The target was a LytTr DNA-binding domain-containing protein from Mucilaginibacter, possibly a single domain of it.

Target sequence: MKQLLNFGTDFSLGAEPDNKKIRLVIYKKDLELVCRKTTLMEIKRFLDSTEEKLFKGRLQLLKDHDHILIKAKNEVAGITTRQALYNYLASVS

Starting nanobody, numbered sequentially like the target: QVQLQESGGGLVQAGGSLRLSCAASAASSGISIAGWYRQAPGKERAAAAAALSRGRTYAADSVKGRFTISRDNAKNTVYLQMNSLKPEDTAVYYCAANDGSRPGWAYWGQGTQVTVSS

In silico complex, binder last:
Amino acid sequence: MKQLLNFGTDFSLGAEPDNKKIRLVIYKKDLELVCRKTTLMEIKRFLDSTEEKLFKGRLQLLKDHDHILIKAKNEVAGITTRQALYNYLASVS
Amino acid sequence: QVQLQESGGGLVQAGGSLRLSCAASAASSGISIAGWYRQAPGKERAAAAAALSRGRTYAADSVKGRFTISRDNAKNTVYLQMNSLKPEDTAVYYCAANDGSRPGWAYWGQGTQVTVSS
């Protein structure tokens, strides 16, 4: 069973456990568009810091205070909040 | 509940300019994040630009340098200045907004047509 973070668009974010890491996935119309292997610690550190951008490449998280804009393959997949992303990641770990 | 109303669309010649407006009503706490999406005939709706709450903006690569998103917080209105318009910019343009309390684009306008003739 997959829990997804929806953005009110054709896109959603998923996190799949992978041993000590997680696999972040952006879906478009329920099809995997991009993914990025990372750790919960890396994402939590980013969320708690003043860094504006996490990841390079086809999946990027862009932070402005409490808001996270998510880019996938040069498209805006959607937006979320720091707290919503934090809560989502806690729910899948 | 926020209601969004787009205006400013129309017919324009290639190389021309248009300015779209998105007025938010019933927004007791105002718009936190705003964006402009577009849907061309036969294509999926895609983001053109977004403005974050502290002034940082994003534009899709296809419109970067030509489209500029801005906000007038006193009027609770979001704008999209479109310059150097091309026929491929022809689309229905939708305003979208988030009030900061939940993830995703919580509110959408009904759209305004932009047609760029060659």
């Amino acid at each position: 069973m997959k829990q997804l973070l929806n953005f009110g668009t054709d896109f959603s974010l998923g996190a799949e456990p992978d041993n000590k890491k997680i696999r972040l996935v952006i879906y478009k119309k329920d099809l995997e568009l991009v993914c990025r292997k990372t750790t919960l610690m890396e994402i939590k550190r980013f969320l708690d810091s003043t860094e504006e951008k996490l990841f390079k490449g086809r999946l990027q998280l862009l932070k402005d205070h409490d808001h996270i804009l998510i880019k996938a393959k040069n498209e805006v997949a959607g937006i979320t909040t720091r707290q919503a992303l934090y809560n989502y990641l806690a729910s899948v770990s | 509940q926020v209601q969004l109303q787009e205006s400013g669309g129309g017919l324009v010649q290639a190389g021309g300019s248009l300015r779209l407006s998105c007025a938010a009503s019933a927004a007791s706490s105002g718009i936190s994040i705003a964006g402009w999406y577009r849907q061309a005939p036969g294509k999926e709706r895609a983001a053109a630009a977004a403005a974050l709450s502290r002034g940082r903006t994003y534009a899709a690569d296809s419109v970067k340098g030509r489209f500029t998103i801005s906000r007038d917080n006193a009027k609770n209105t979001v704008y999209l200045q479109m310059n150097s318009l091309k026929p491929e910019d022809t689309a229905v343009y939708y305003c979208a907004a988030n009030d900061g309390s939940r993830p995703g684009w919580a509110y959408w306008g009904q759209g305004t047509q932009v047609t760029v003739s060659s």

All structures and binding effects here were model predictions, and experiments might show something different.

The first trial, I33->A in the binder's CDR1, was predicted to tighten its hold on the target. Isoleucine had rested against target H67 and I79, whereas alanine reached only H67. Elsewhere, binder S53 and R56 gained hydrogen bonds to target H67 and D64, although some other contacts were lost. The smaller side chain may have let CDR2 settle more closely. This design became the template, the best so far and the basis for further substitutions.

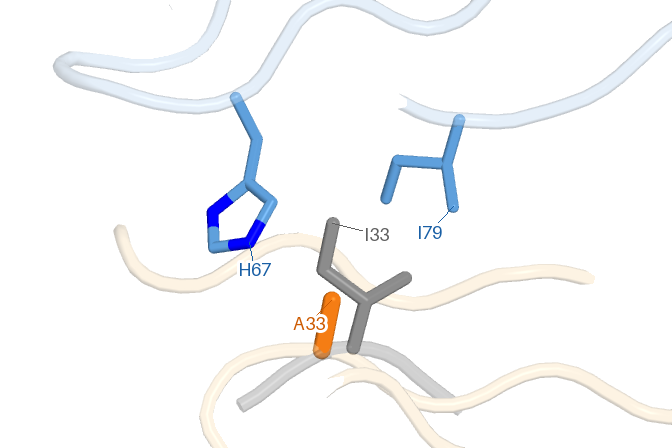
I33->A beside target H67 and I79, with the old side chain in gray, the new one in orange and target residues in blue. Only one of the repeated predictions is pictured each time, with dashes for its possible hydrogen bonds; a bond that most other predictions lack is treated as absent in the text.

For W105->F in CDR3, the call was that binding went down. Both residues made a backbone hydrogen bond with target F7 and lay against I79, so the contacts did not explain the loss. Perhaps tryptophan's larger ring covered this nonpolar patch more fully. W105 stayed.

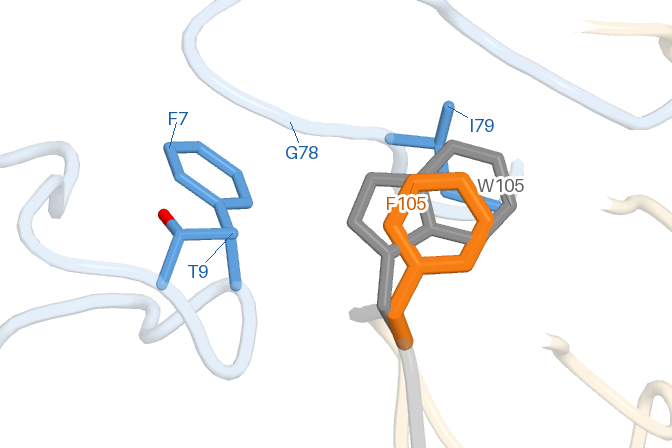
W105->F near target F7, T9, G78 and I79.

Against the template, G55->N with R56->Y in CDR2 was predicted to make a better binder. Y56 gave up arginine's salt bridge to target E52 but added packing against L62, a leucine well suited to an aromatic neighbor. Both positions kept their backbone hydrogen bonds to target D64, and binder L52 gained contact with H67 and I79. The credit could not be divided, and both substitutions were carried forward.

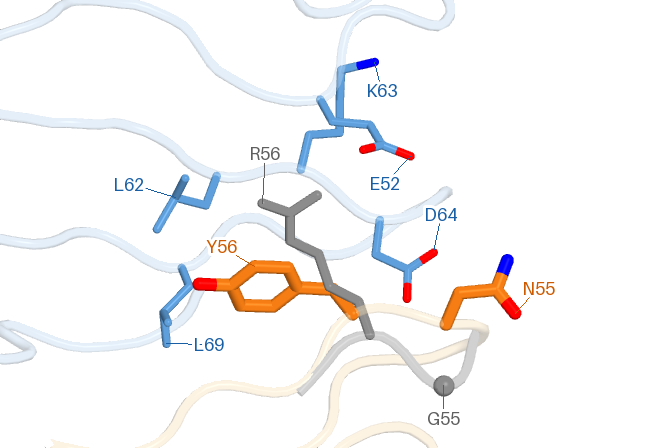
G55->N and R56->Y near target E52, L62, D64 and L69.

L52->P with R54->K, both in CDR2, left the predicted hold far looser, and no reliable bound arrangement emerged. In the template, L52 had nestled among target D64, H67, L69 and I79, while R54 hydrogen-bonded to D64 and H65. Proline restricts the backbone and lacks an amide hydrogen, so it may have distorted the loop, but lysine's share was unknown. Neither was kept.

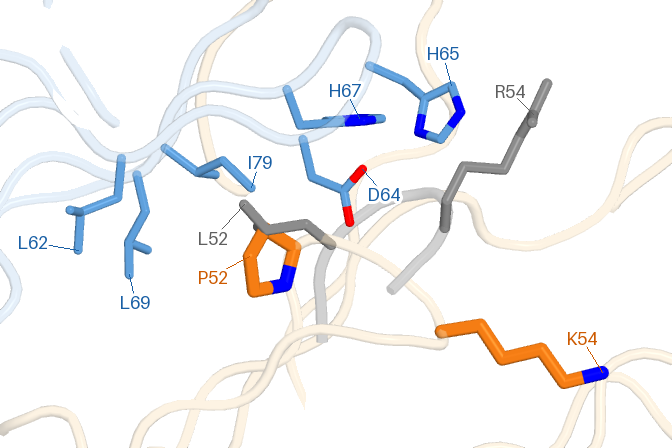
L52->P and R54->K near target D64, H65, H67, L69 and I79.

The call for S32->I in CDR1, together with L52->F and Y58->S in CDR2, was that binding fell sharply. Again the complex could not be modelled with confidence. Isoleucine could not reproduce serine's side-chain hydrogen bond to target H67, phenylalanine might have crowded the leucine's site, and serine lacked the ring that Y58 had laid against target L69, K71 and V76. Any of these could have mattered, and the template stood.

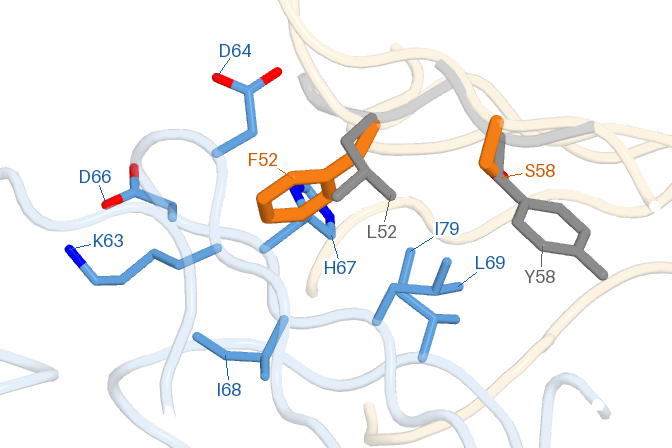
L52->F and Y58->S, laid onto the template's pose, with target D64, H67, L69 and I79.

Compared with the template, S32->R alone was predicted to leave the binder essentially unchanged. The hydrogen bond to target H67 gave way to a salt bridge with D66. Exposed charges are already well solvated by water, so pairing them may have gained only enough to offset what was lost. Serine was retained.

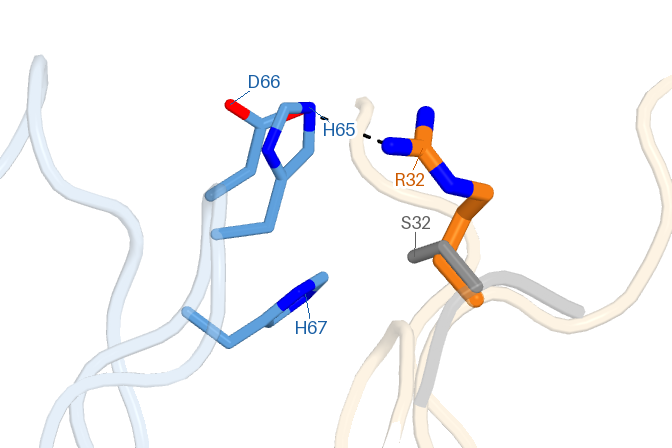
S32->R near target H65, D66 and H67.

R102->L in CDR3 left the modelled hold about as it was. Arginine had only grazed target T81, and leucine found no lasting partner. This side chain seemed to lie too far from the surface for its chemistry to matter much, and the substitution was not adopted.

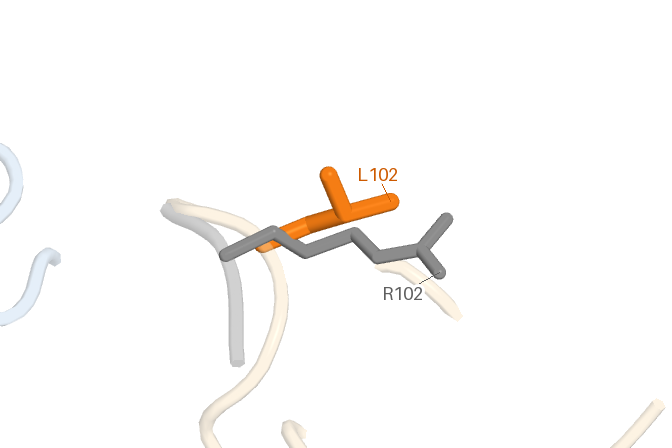
R102->L, with no target residue close enough to be drawn.

For S53->Q in CDR2, predicted binding was up. Serine had hydrogen-bonded to the backbone of target D64, while glutamine lay against H65 and bonded to the backbone of D66. Its greater length and amide tip probably suited this polar target loop, whose backbone offered hydrogen-bonding partners. Q53 entered the template.

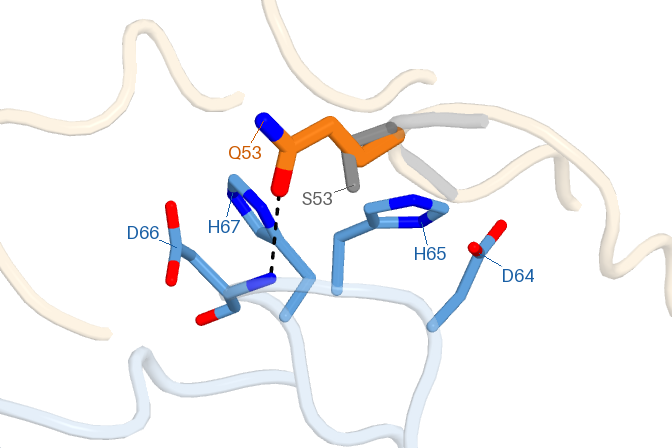
S53->Q beside target D64, H65, D66 and H67.

Against that template, G100->L in CDR3 was expected to give a better binder. Glycine had scarcely reached target H67 and T81, but leucine pressed against both, as well as D66. Binder Q53 also gained packing and a further hydrogen bond with D66. The added side chain plausibly filled empty space, a reminder that a histidine ring can support nonpolar packing. L100 was kept.

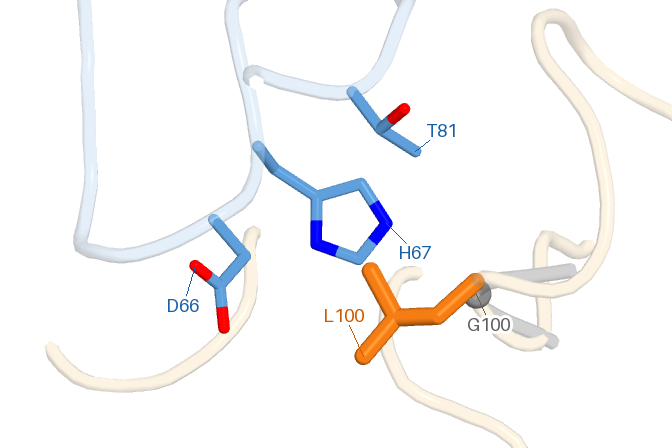
G100->L beside target D66, H67 and T81.

S32->T, R54->Y and N98->S, one in each CDR, together tightened the predicted hold. T32 preserved the hydrogen bond to target H67, and Y54, like arginine, bonded through its backbone to D64 and rested on H65. S98 largely withdrew from target H67 and I79, while binder Q53 and L52, respectively, picked up contact with them. Shrinking residue 98 may have made room, though this trial could not separate the effects. All three were carried forward.

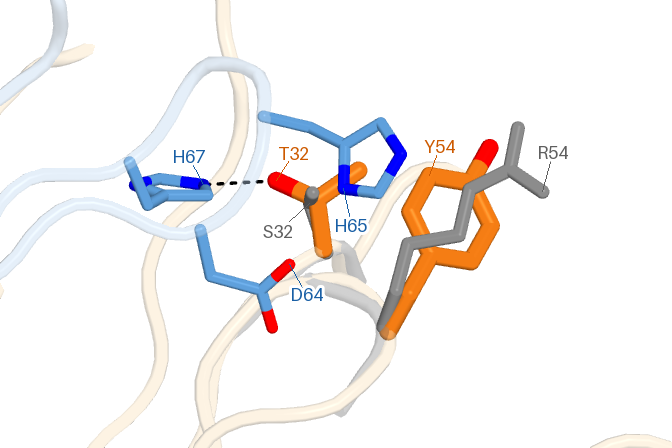
S32->T and R54->Y near target D64, H65 and H67.

The prediction for Y54->N was that binding went down. Asparagine kept the backbone bond to target D64 and the contact with H65, and even added a hydrogen bond to H65. The loss suggested that a broad ring against this histidine was worth more than an extra polar link, which must compete with water. Y54 remained.

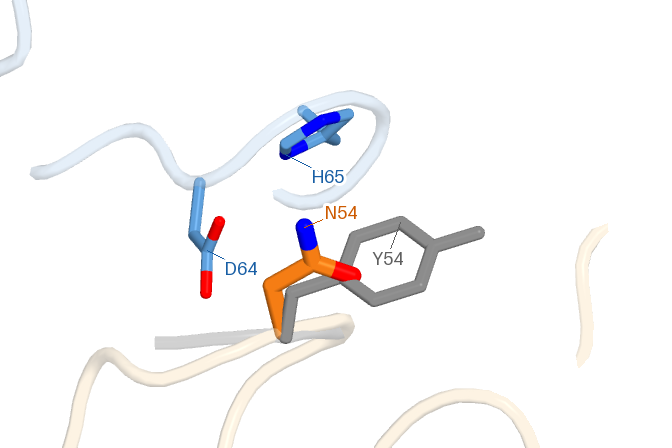
Y54->N beside target D64 and H65.

Relative to the template, P103->Q in CDR3 was predicted to leave the binder neither better nor poorer. Proline had sat against target T81 and A84. Glutamine instead touched L5 and T80 and hydrogen-bonded to T80 and the backbones of N6 and I79, but binder G104 lost its own backbone bond to I79. The gains and losses apparently cancelled, and proline stayed.

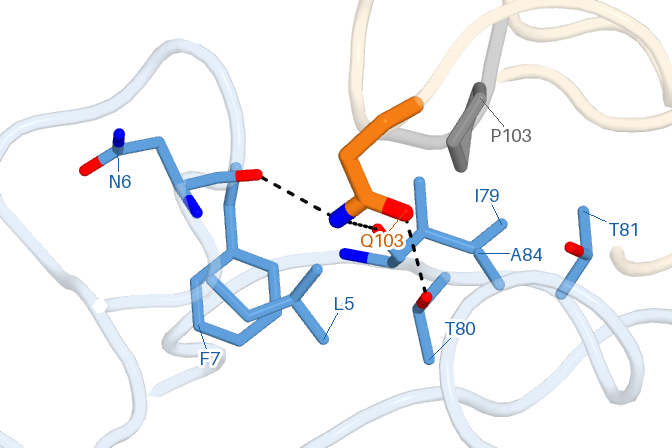
P103->Q among target L5, N6, I79, T80, T81 and A84.

Y56->W loosened the computed hold. Tryptophan kept tyrosine's contacts with target L62 and D64 and also reached E52, but W108 in the binder's framework lost its hydrogen bond to the backbone of target G8. The bulkier ring may have nudged the whole binder out of position. The template was unchanged.

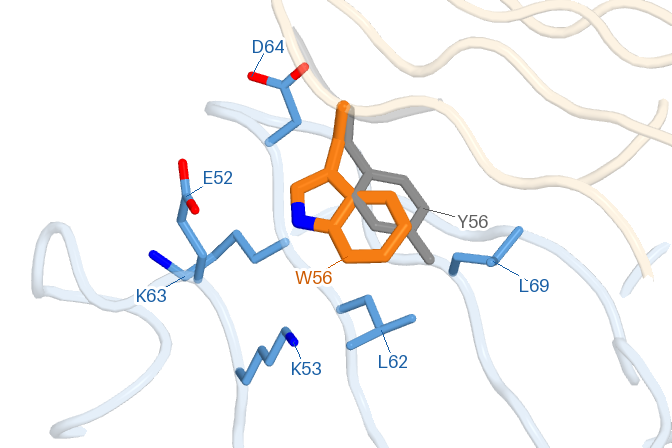
Y56->W near target E52, L62, D64 and L69.

For T32->N with N55->S, the call was that binding dropped. N32 touched target H67 without threonine's hydrogen bond, while S55 kept the backbone bond to D64. Binder Q53 lost contact with H67, the W108 bond to target G8 disappeared, and framework E44 came near the like-charged target D10. These shifts suggested a less favorable seating, attributable to neither substitution alone. Both were discarded.

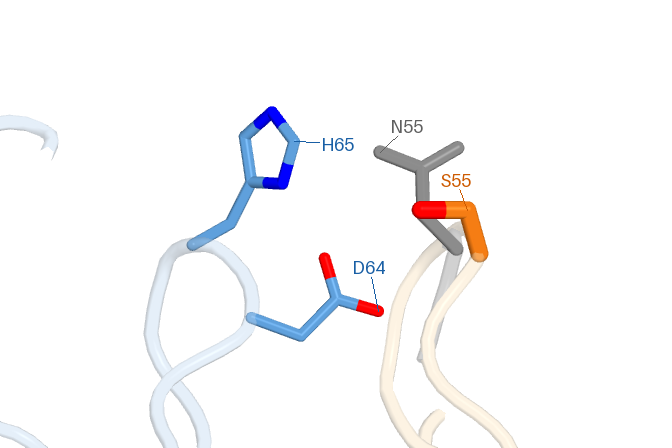
N55->S beside target D64 and H65.

Against the template, N55->S, Y56->R and S98->L were predicted to make a far poorer binder. S55 still bonded to target D64, and R56 restored the salt bridge to target E52 at the expense of packing on L62. L98 pressed against target H67 and I79, while binder L100 lost H67 and E44 again approached target D10. Lost aromatic packing and crowding around H67 were both plausible causes. None of the three was kept.

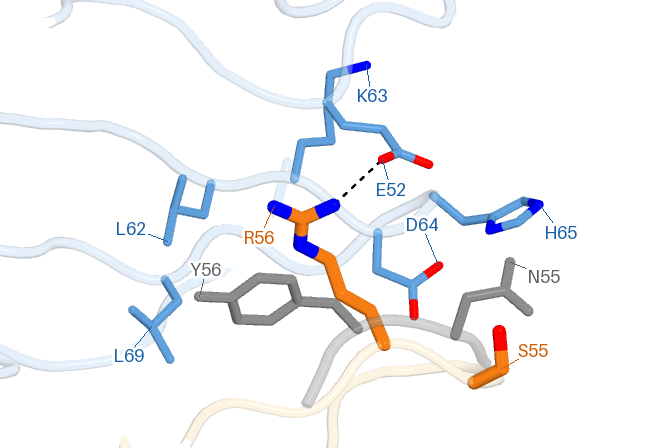
N55->S and Y56->R near target E52, L62, D64 and H65.

L52->I left the predicted hold far looser. Isoleucine touched the same target residues as leucine, D64, H67, L69 and I79, so its partners alone did not explain so large a loss. It branches closer to the backbone, however, and may have fitted poorly enough to shift the binder. Consistent with that, W108 lost its bond to target G8 and E44 neared target D10. Leucine stayed.

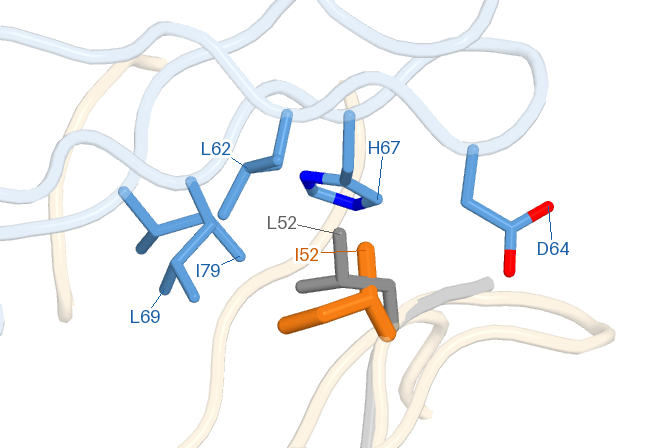
L52->I among target L62, D64, H67, L69 and I79.

The best design overall was therefore the template from the tenth trial, carrying S32->T, I33->A, S53->Q, R54->Y, G55->N, R56->Y, N98->S and G100->L. It was predicted to bind far better than the starting nanobody, with a confidently modelled interface.

Final sequence: QVQLQESGGGLVQAGGSLRLSCAASAASSGITAAGWYRQAPGKERAAAAAALQYNYTYAADSVKGRFTISRDNAKNTVYLQMNSLKPEDTAVYYCAASDLSRPGWAYWGQGTQVTVSS

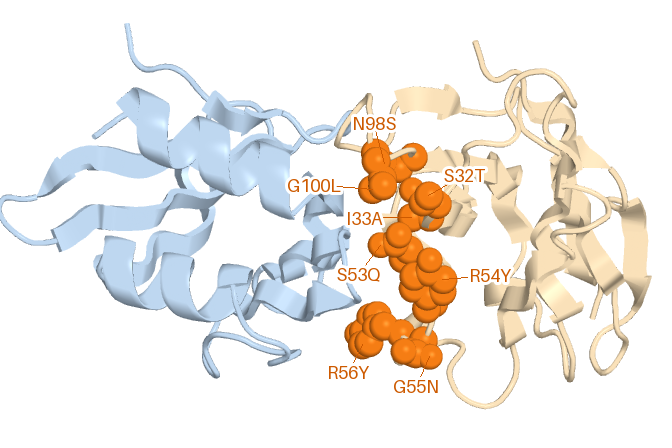
The whole final complex, with the target in pale blue, the binder in pale orange and side chains that differ from the start as orange spheres.

The predictions favored a binder whose CDR2 gripped the target's D64 to H67 stretch, with residues 53 to 56 hydrogen-bonding to D64 through their backbones. Leucine was preferred at binder position 52, against target H67, L69 and I79, and the longer, polar glutamine at 53, reaching D66. Tyrosine did best at 54, against target H65, and at 56, against L62. Around target H67, the favored binder residues were alanine at 33 and leucine at 100, accompanied by T32 and S98, whose individual value was not isolated.

Beyond that patch, the predictions favored tryptophan at binder position 105, against target I79, with the G104 and W105 backbones bonded to target I79 and F7. Binder Y58 and A47 covered target V76, W108 bonded to G8, and E44 paired with K28 and K29, though none was tested alone. Binder positions 102 and 103 tolerated the changes tried. The changes to avoid, on these predictions, were isoleucine at 33 or 52, asparagine at 54, tryptophan at 56 and phenylalanine at 105. Throughout, a well-fitting side chain appeared to count for more than an added salt bridge or hydrogen bond.